The target is a helix-turn-helix protein from Alphaproteobacteria.

Target sequence: MTATNKPKLVTDADRTIGSRIATLRAAQGLSQTVLGQAIGVSFQQVQKYEKGRNRIGAGRLQAIADLLHVPVETFFSGQSGSVDGAAPAPTFFDDPKVMELVMAFTSIPDEATRDSILSIVKTAASLRRGSTCNAAL

Starting minibinder sequence: SPPTPREERARRMGAPFKEDLLTFMKEKPGATAEEIREQAEDSAERLRALGFEKEAEEVLAEAERWLAAQ

Computed backbone of the complex, before any changes:
């Protein structure tokens, strides 16, 4: 019996994931066609993913994350719970400096270089030292 | 003077979205003007969400220029 698994309504989570895909691939100069070729779907299917019109299976989402050189968690982070007084949309893509960092990072083709930069950022994020930037004059 | 980081980001982000629109228009030769405008609006929406309002307007204008040339 083919149950009508009524697809759950497109949610803010699906729309957010799709929007992040579009942003990250565009930051790397990738068209929908190129992304689709790399993950084995048509550009029309990529359009539906990016609009949040179709749910993306976990395997496909991981392939997209691998292609864009980001952890799959990037697509989910900052999704807020829906409560009165809840935080606004995730600030990950609202902050110009964060957007600049992500675009620059994802534009680096060399995996070893990306790993080194990520390590530096994670170390800096772990420090609770305010900003002591001792640049030489 | 060299372009600012914001200007470079906007150009980089706009180009793939314009390519997406052109691909849609070429790959769907029977596409109606309404379908083309819908696709262009989707691209503009993404640019607006990133704060690139001028680029969003340019994408919409590009779609209208394409339609006028048909």
């Amino acid at each position: 019996m083919t149950a009508t698994n009524k697809p759950k309504l497109v949610t803010d989570a699906d729309r957010t994931i799709g929007s992040r895909i579009a942003t990250l691939r565009a930051a790397q100069g990738l068209s929908q066609t190129v992304l689709g070729q790399a993950i084995g779907v048509s550009f029309q299917q990529v359009q539906k993913y990016e609009k949040g019109r179709n749910r993306i299976g976990a395997g496909r989402l991981q392939a997209i994350a691998d292609l864009l050189h980001v952890p799959v968690e990037t697509f989910f982070s900052g999704q807020s719970g829906s409560v009165d007084g809840a935080a606004p949309a995730p600030t990950f893509f609202d902050d110009p400096k964060v957007m600049e960092l992500v675009m620059a990072f994802t534009s680096i083709p060399d995996e070893a270089t990306r790993d080194s930069i990520l390590s530096i950022v994670k170390t800096a994020a772990s420090l609770r030292r305010g900003s002591t930037c001792n640049a030489a004059l | 003077s060299p372009p600012t980081p914001r200007e470079e980001r906007a150009r980089r982000m706009g180009a793939p979205f314009k390519e997406d629109l052109l691909t849609f228009m070429k790959e769907k030769p029977g596409a109606t003007a309404e379908e083309i405008r819908e696709q262009a609006e989707d691209s503009a929406e993404r640019l607006r969400a990133l704060g690139f309002e001028k680029e969003a307007e340019e994408v919409l204008a590009e779609a209208e220029r394409w339609l006028a040339a048909q």

All structures and effects on binding described here are computed by a model, not measured.

## Step 1: R9L

What happens when R9, in the binder's first helix, becomes leucine?

Result: Predicted binding is much stronger, and this variant becomes the template, the design on which further changes are made. R9 forms a salt bridge with target E100 and touches M103, whereas leucine settles against target F93, M99 and M103. This hydrophobic patch appears to reward a nonpolar side chain more than a charge pair.

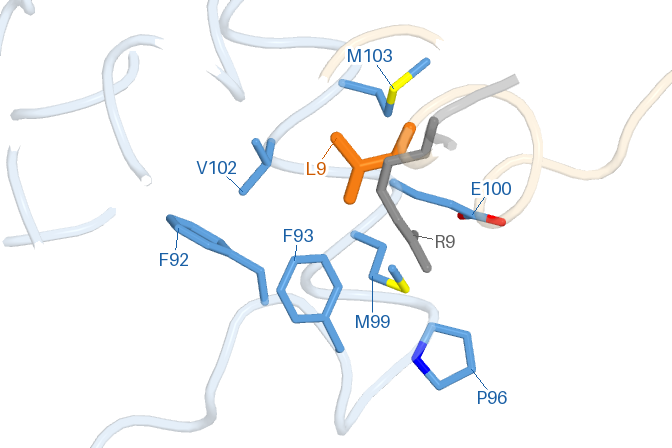
R9L near target F93, M99, E100 and M103, with the old side chain gray, the new one orange and target residues blue. Here and below, any dashes link polar atoms that lie close in one sampled model; the text follows the consensus of the predictions, so the two can differ.

## Step 2: K28T and Q39N

How does the binder fare with K28T in its loop and Q39N in its second helix?

Result: The pair strengthens predicted binding, and both changes enter the template. The shorter amide at 39 hydrogen-bonds to target Q47 instead of K51, which now forms a salt bridge with binder D42. Position 28 has no lasting contact before or after, so Q39N is the likelier cause, though it is not tested alone.

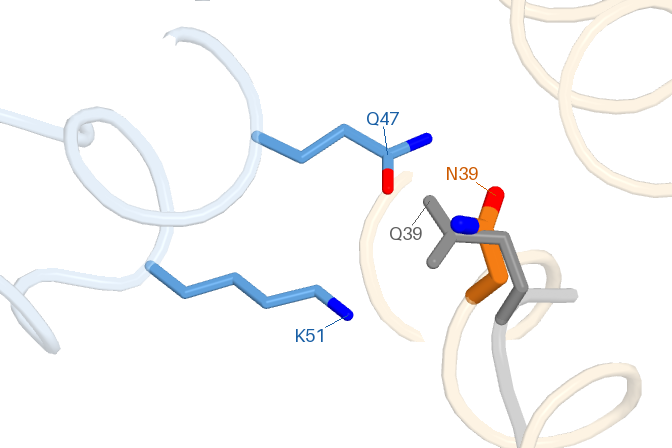
Q39N beside target Q47 and K51.

## Step 3: R6E and F24D

What follows when R6E and F24D add acidic groups to the first helix?

Result: Predicted binding is much weaker, and the template stays. The model can no longer place the binder reliably. In the template, R6 rests on target E100, which a glutamate might repel. Binder F24 only grazes target F43 and Q47, but its ring may support the binder's own fold.

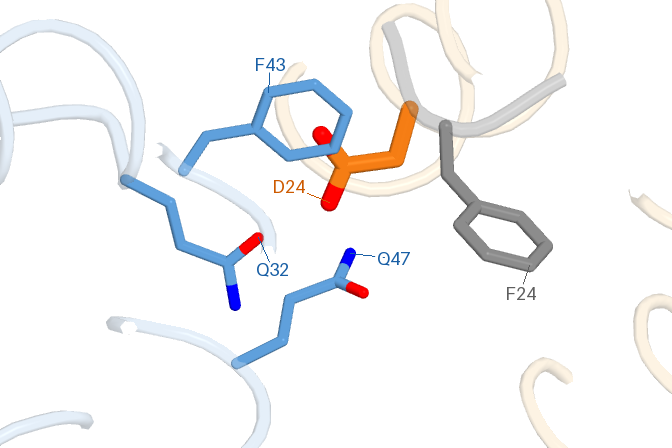
F24D overlaid on the earlier pose, near target Q32, F43 and Q47.

## Step 4: D20Y and N39H

What is the effect of introducing rings through D20Y and N39H?

Result: They weaken predicted binding greatly and are dropped. No dependable bound arrangement emerges. The template's D20 pairs with target R25 and hydrogen-bonds to the Q32 backbone, while its N39 bonds to target Q47. Tyrosine cannot supply that salt bridge, and either ring may crowd its site.

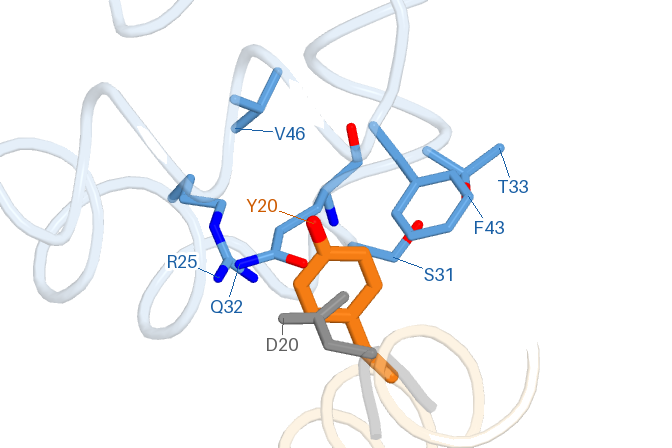
D20Y overlaid on the earlier pose, near target R25, S31 and Q32.

## Step 5: R46L

How does leucine compare with arginine at position 46 in the second helix?

Result: Predicted binding is weaker, so R46 stays. Leucine lies against target S19 and A22 but cannot make arginine's hydrogen bond to the target's E50 backbone. A new salt bridge between binder D42 and target R53 apparently does not compensate.

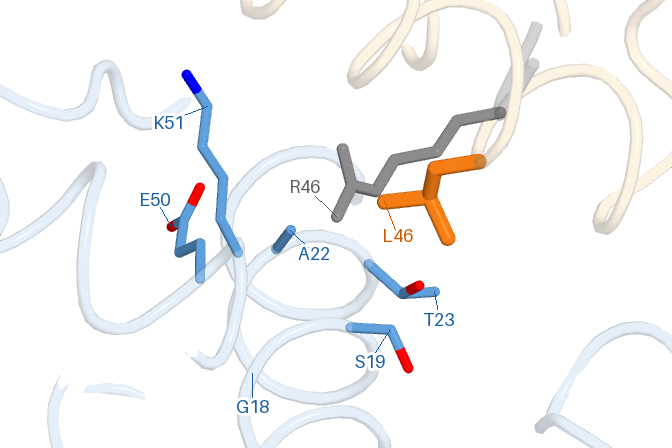
R46L near target S19, A22 and E50.

## Step 6: N39A and D42S

What if N39A and D42S shorten neighbouring side chains on the second helix?

Result: Predicted binding weakens sharply, and neither change is kept. The binder's placement becomes uncertain. Alanine cannot hydrogen-bond to target Q47 through its side chain, and serine lacks the charge to pair with target K51, so either loss or both may be responsible.

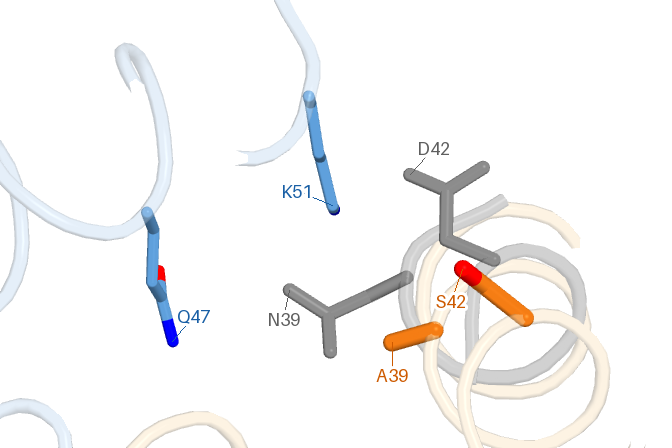
N39A and D42S with target Q47 and K51.

## Step 7: L9K

What does lysine do at binder position 9?

Result: It gives weaker predicted binding, and the template keeps L9. Leucine sits against target M103, while lysine finds no steady partner. As in step 1, the site seems to prefer a hydrophobic side chain to a positive one.

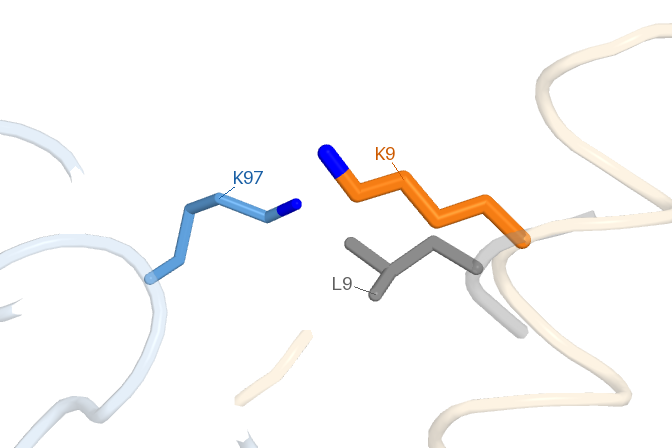
L9K with target K97, the old binder overlaid on the new pose.

## Step 8: P5V

Does P5V, near the start of the first helix, make a difference?

Result: Predicted binding is weaker, and P5 remains. Neither residue makes a lasting contact with the target, so the contacts do not explain this outcome.

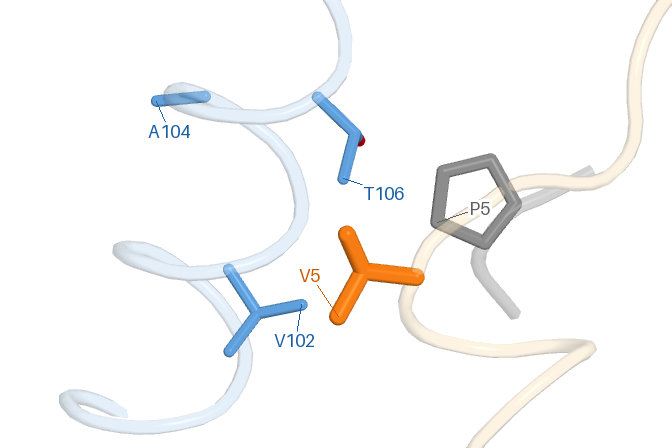
P5V with target V102, A104 and T106.

## Step 9: E27I

How does the design respond to E27I, at the other end of that helix?

Result: The change weakens predicted binding and is set aside. Both side chains touch target F43, so extra hydrophobicity brings no new partner. A hydrogen bond from binder E19 to target S31 disappears, but the cause of the decline is unclear.

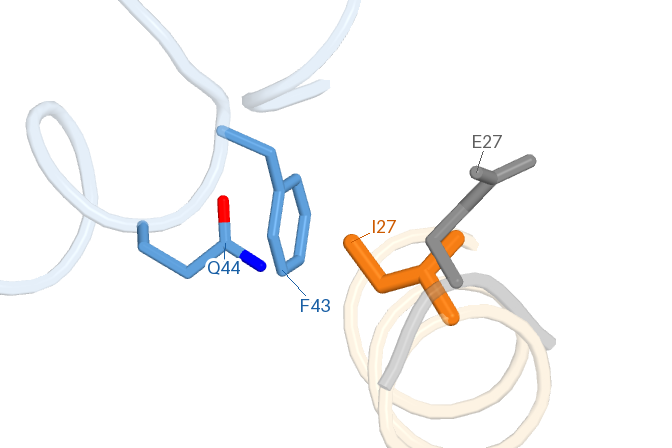
E27I beside target F43 and Q44.

## Step 10: R12W and T23Q

What comes of combining R12W and T23Q in the first helix?

Result: Predicted binding is far weaker, leaving the template unchanged. Tryptophan retains arginine's hydrogen bond to the target's A27 backbone and adds packing against A27, Q28 and G29. Binder position 23 still touches target F43. The bond from binder E19 to target S31 is lost again, but the contacts hardly explain so large a drop.

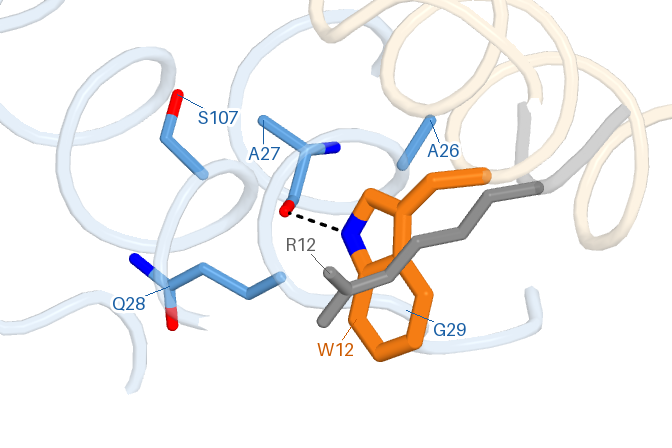
R12W near target A27, Q28 and G29.

## Step 11: P16T and F17L

What happens with P16T and F17L, midway along the first helix?

Result: Predicted binding is stronger, and both join the template. Threonine keeps proline's contacts with target A26 and G29 and adds L30, while leucine stays on target A26 but leaves A22. Binder R46 gains hydrogen bonds to target S19. Removing a proline or a bulky ring may let the helix seat better. The bond from binder E19 to target S31 vanishes here too, suggesting it is dispensable.

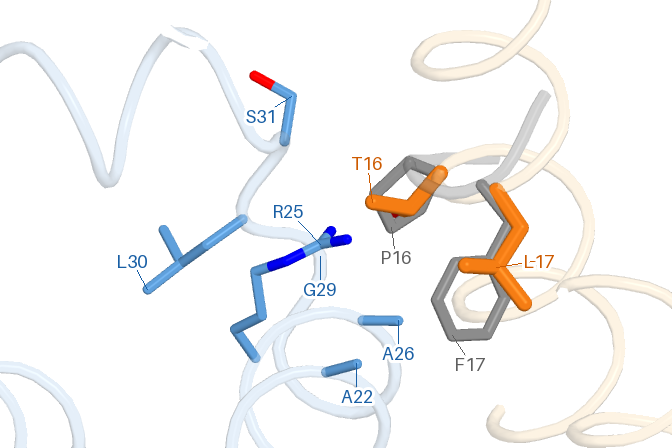
P16T and F17L near target A22, A26, G29 and L30.

## Step 12: R6E

What does R6E do on its own?

Result: Predicted binding is about the same, and the template retains R6. The contact with target E100 disappears at little apparent cost. This points to F24D as the main problem in step 3, although the template has changed since.

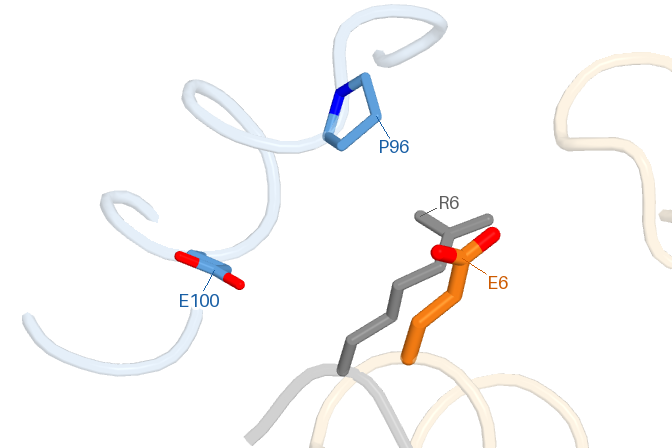
R6E with target P96 and E100.

## Step 13: T28L

How does T28L in the binder's loop affect the design?

Result: Predicted binding hardly moves, so T28 stays. Threonine only brushes target F43, whereas leucine packs against F43 and Q44. This added contact may be too exposed to contribute much.

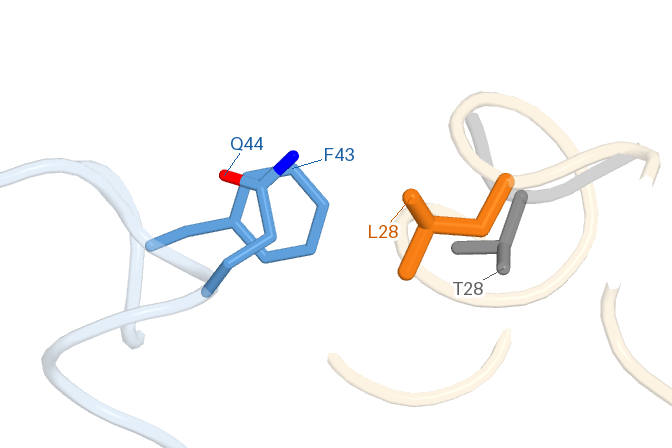
T28L beside target F43 and Q44.

## Step 14: T16S

Does it matter if T16S removes a methyl group?

Result: Predicted binding is essentially unchanged, and T16 is kept. Serine still touches target A26 and G29, and exchanges packing on L30 for hydrogen bonds to the target's R25 and L30 backbone. The trade seems even.

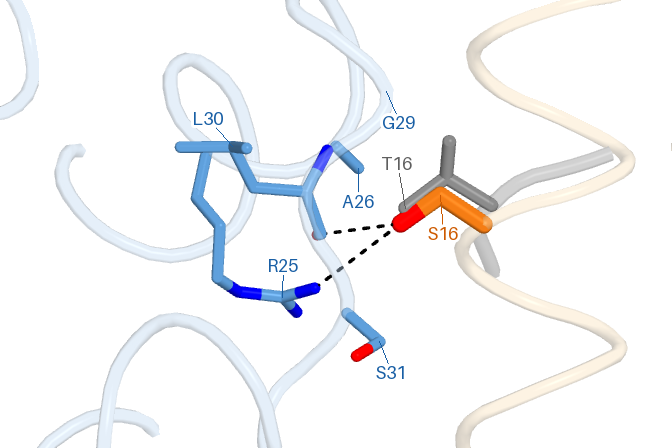
T16S near target R25, A26, G29 and L30.

## Step 15: D20N and R46L

What if D20N and R46L each remove a charge?

Result: Much weaker predicted binding follows, and the pair is rejected. The model finds no convincing placement. Asparagine cannot form D20's salt bridge with target R25, nor leucine R46's hydrogen bonds to target S19. R46L alone costs less on the earlier template, suggesting that the charge at 20 matters too.

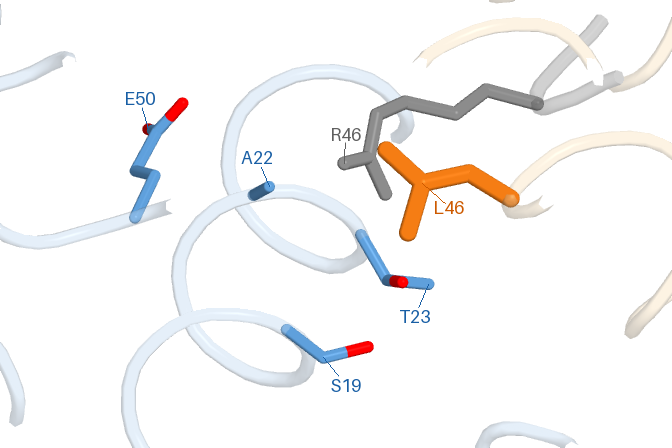
R46L with target S19, A22, T23 and E50.

## Step 16: E27P

How does proline fare at binder position 27?

Result: Predicted binding is much weaker, so E27 remains. Glutamate lies against target F43, while proline has no steady contact. Lacking a backbone amide hydrogen, proline may also distort the end of the helix.

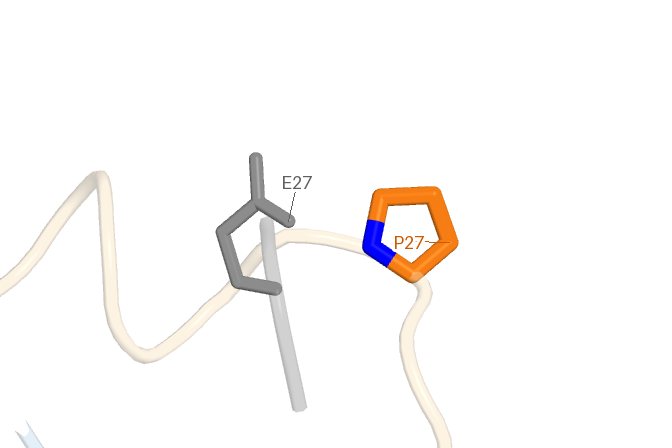
E27P, with the old binder overlaid on the new pose and no target residue close enough to draw.

## Step 17: D20T and F24S

What is the effect of small hydroxyl side chains, through D20T and F24S?

Result: Together they make predicted binding far weaker, and the template stands. The bound position is again uncertain. Threonine lacks the charge to pair with target R25, and serine removes the ring that skims target F43 and Q47. Their separate effects are unknown.

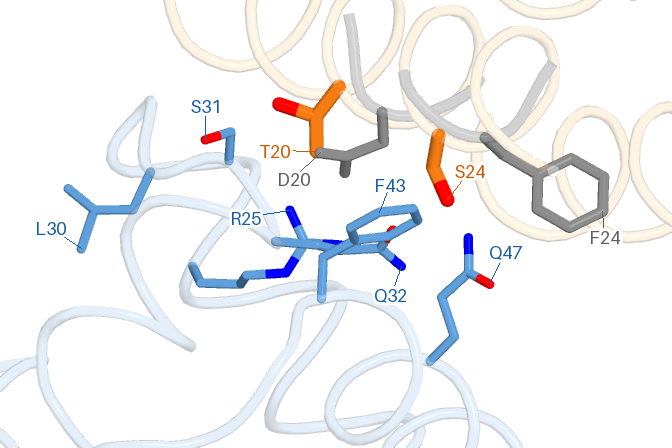
D20T and F24S overlaid on the earlier pose, near target R25, Q32, F43 and Q47.

## What the predictions favor

The best design is the template from step 11. It carries R9L, P16T, F17L, K28T and Q39N, and its predicted binding is much stronger than the starting design's.

Final sequence: SPPTPREELARRMGATLKEDLLTFMKETPGATAEEIRENAEDSAERLRALGFEKEAEEVLAEAERWLAAQ

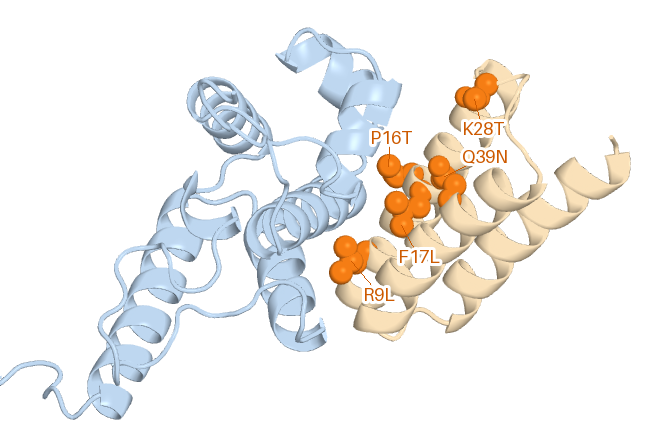
The final complex, with the target pale blue, the binder pale orange and side chains that differ from the start as orange spheres.

On the binder's first helix, the predictions favor hydrophobic leucine at 9, facing target M99 and M103, over arginine or lysine. Near target A26 and G29, they favor threonine or serine at 16 together with leucine at 17. Binder D20, paired with target R25, and the aromatic F24 both appear worth preserving, though neither is changed alone. Beside target F43, binder E27 outperforms isoleucine and especially proline.

On the second helix, polar side chains are favored: R46 to hydrogen-bond near target S19, and N39 with D42 near target Q47 and K51, although that pair makes no steady contact in the final model.

Binder positions 6 and 28 tolerate the single changes tried. The predictions argue against valine in place of P5, against combining R12W with T23Q, and against assuming that added contact alone improves a design.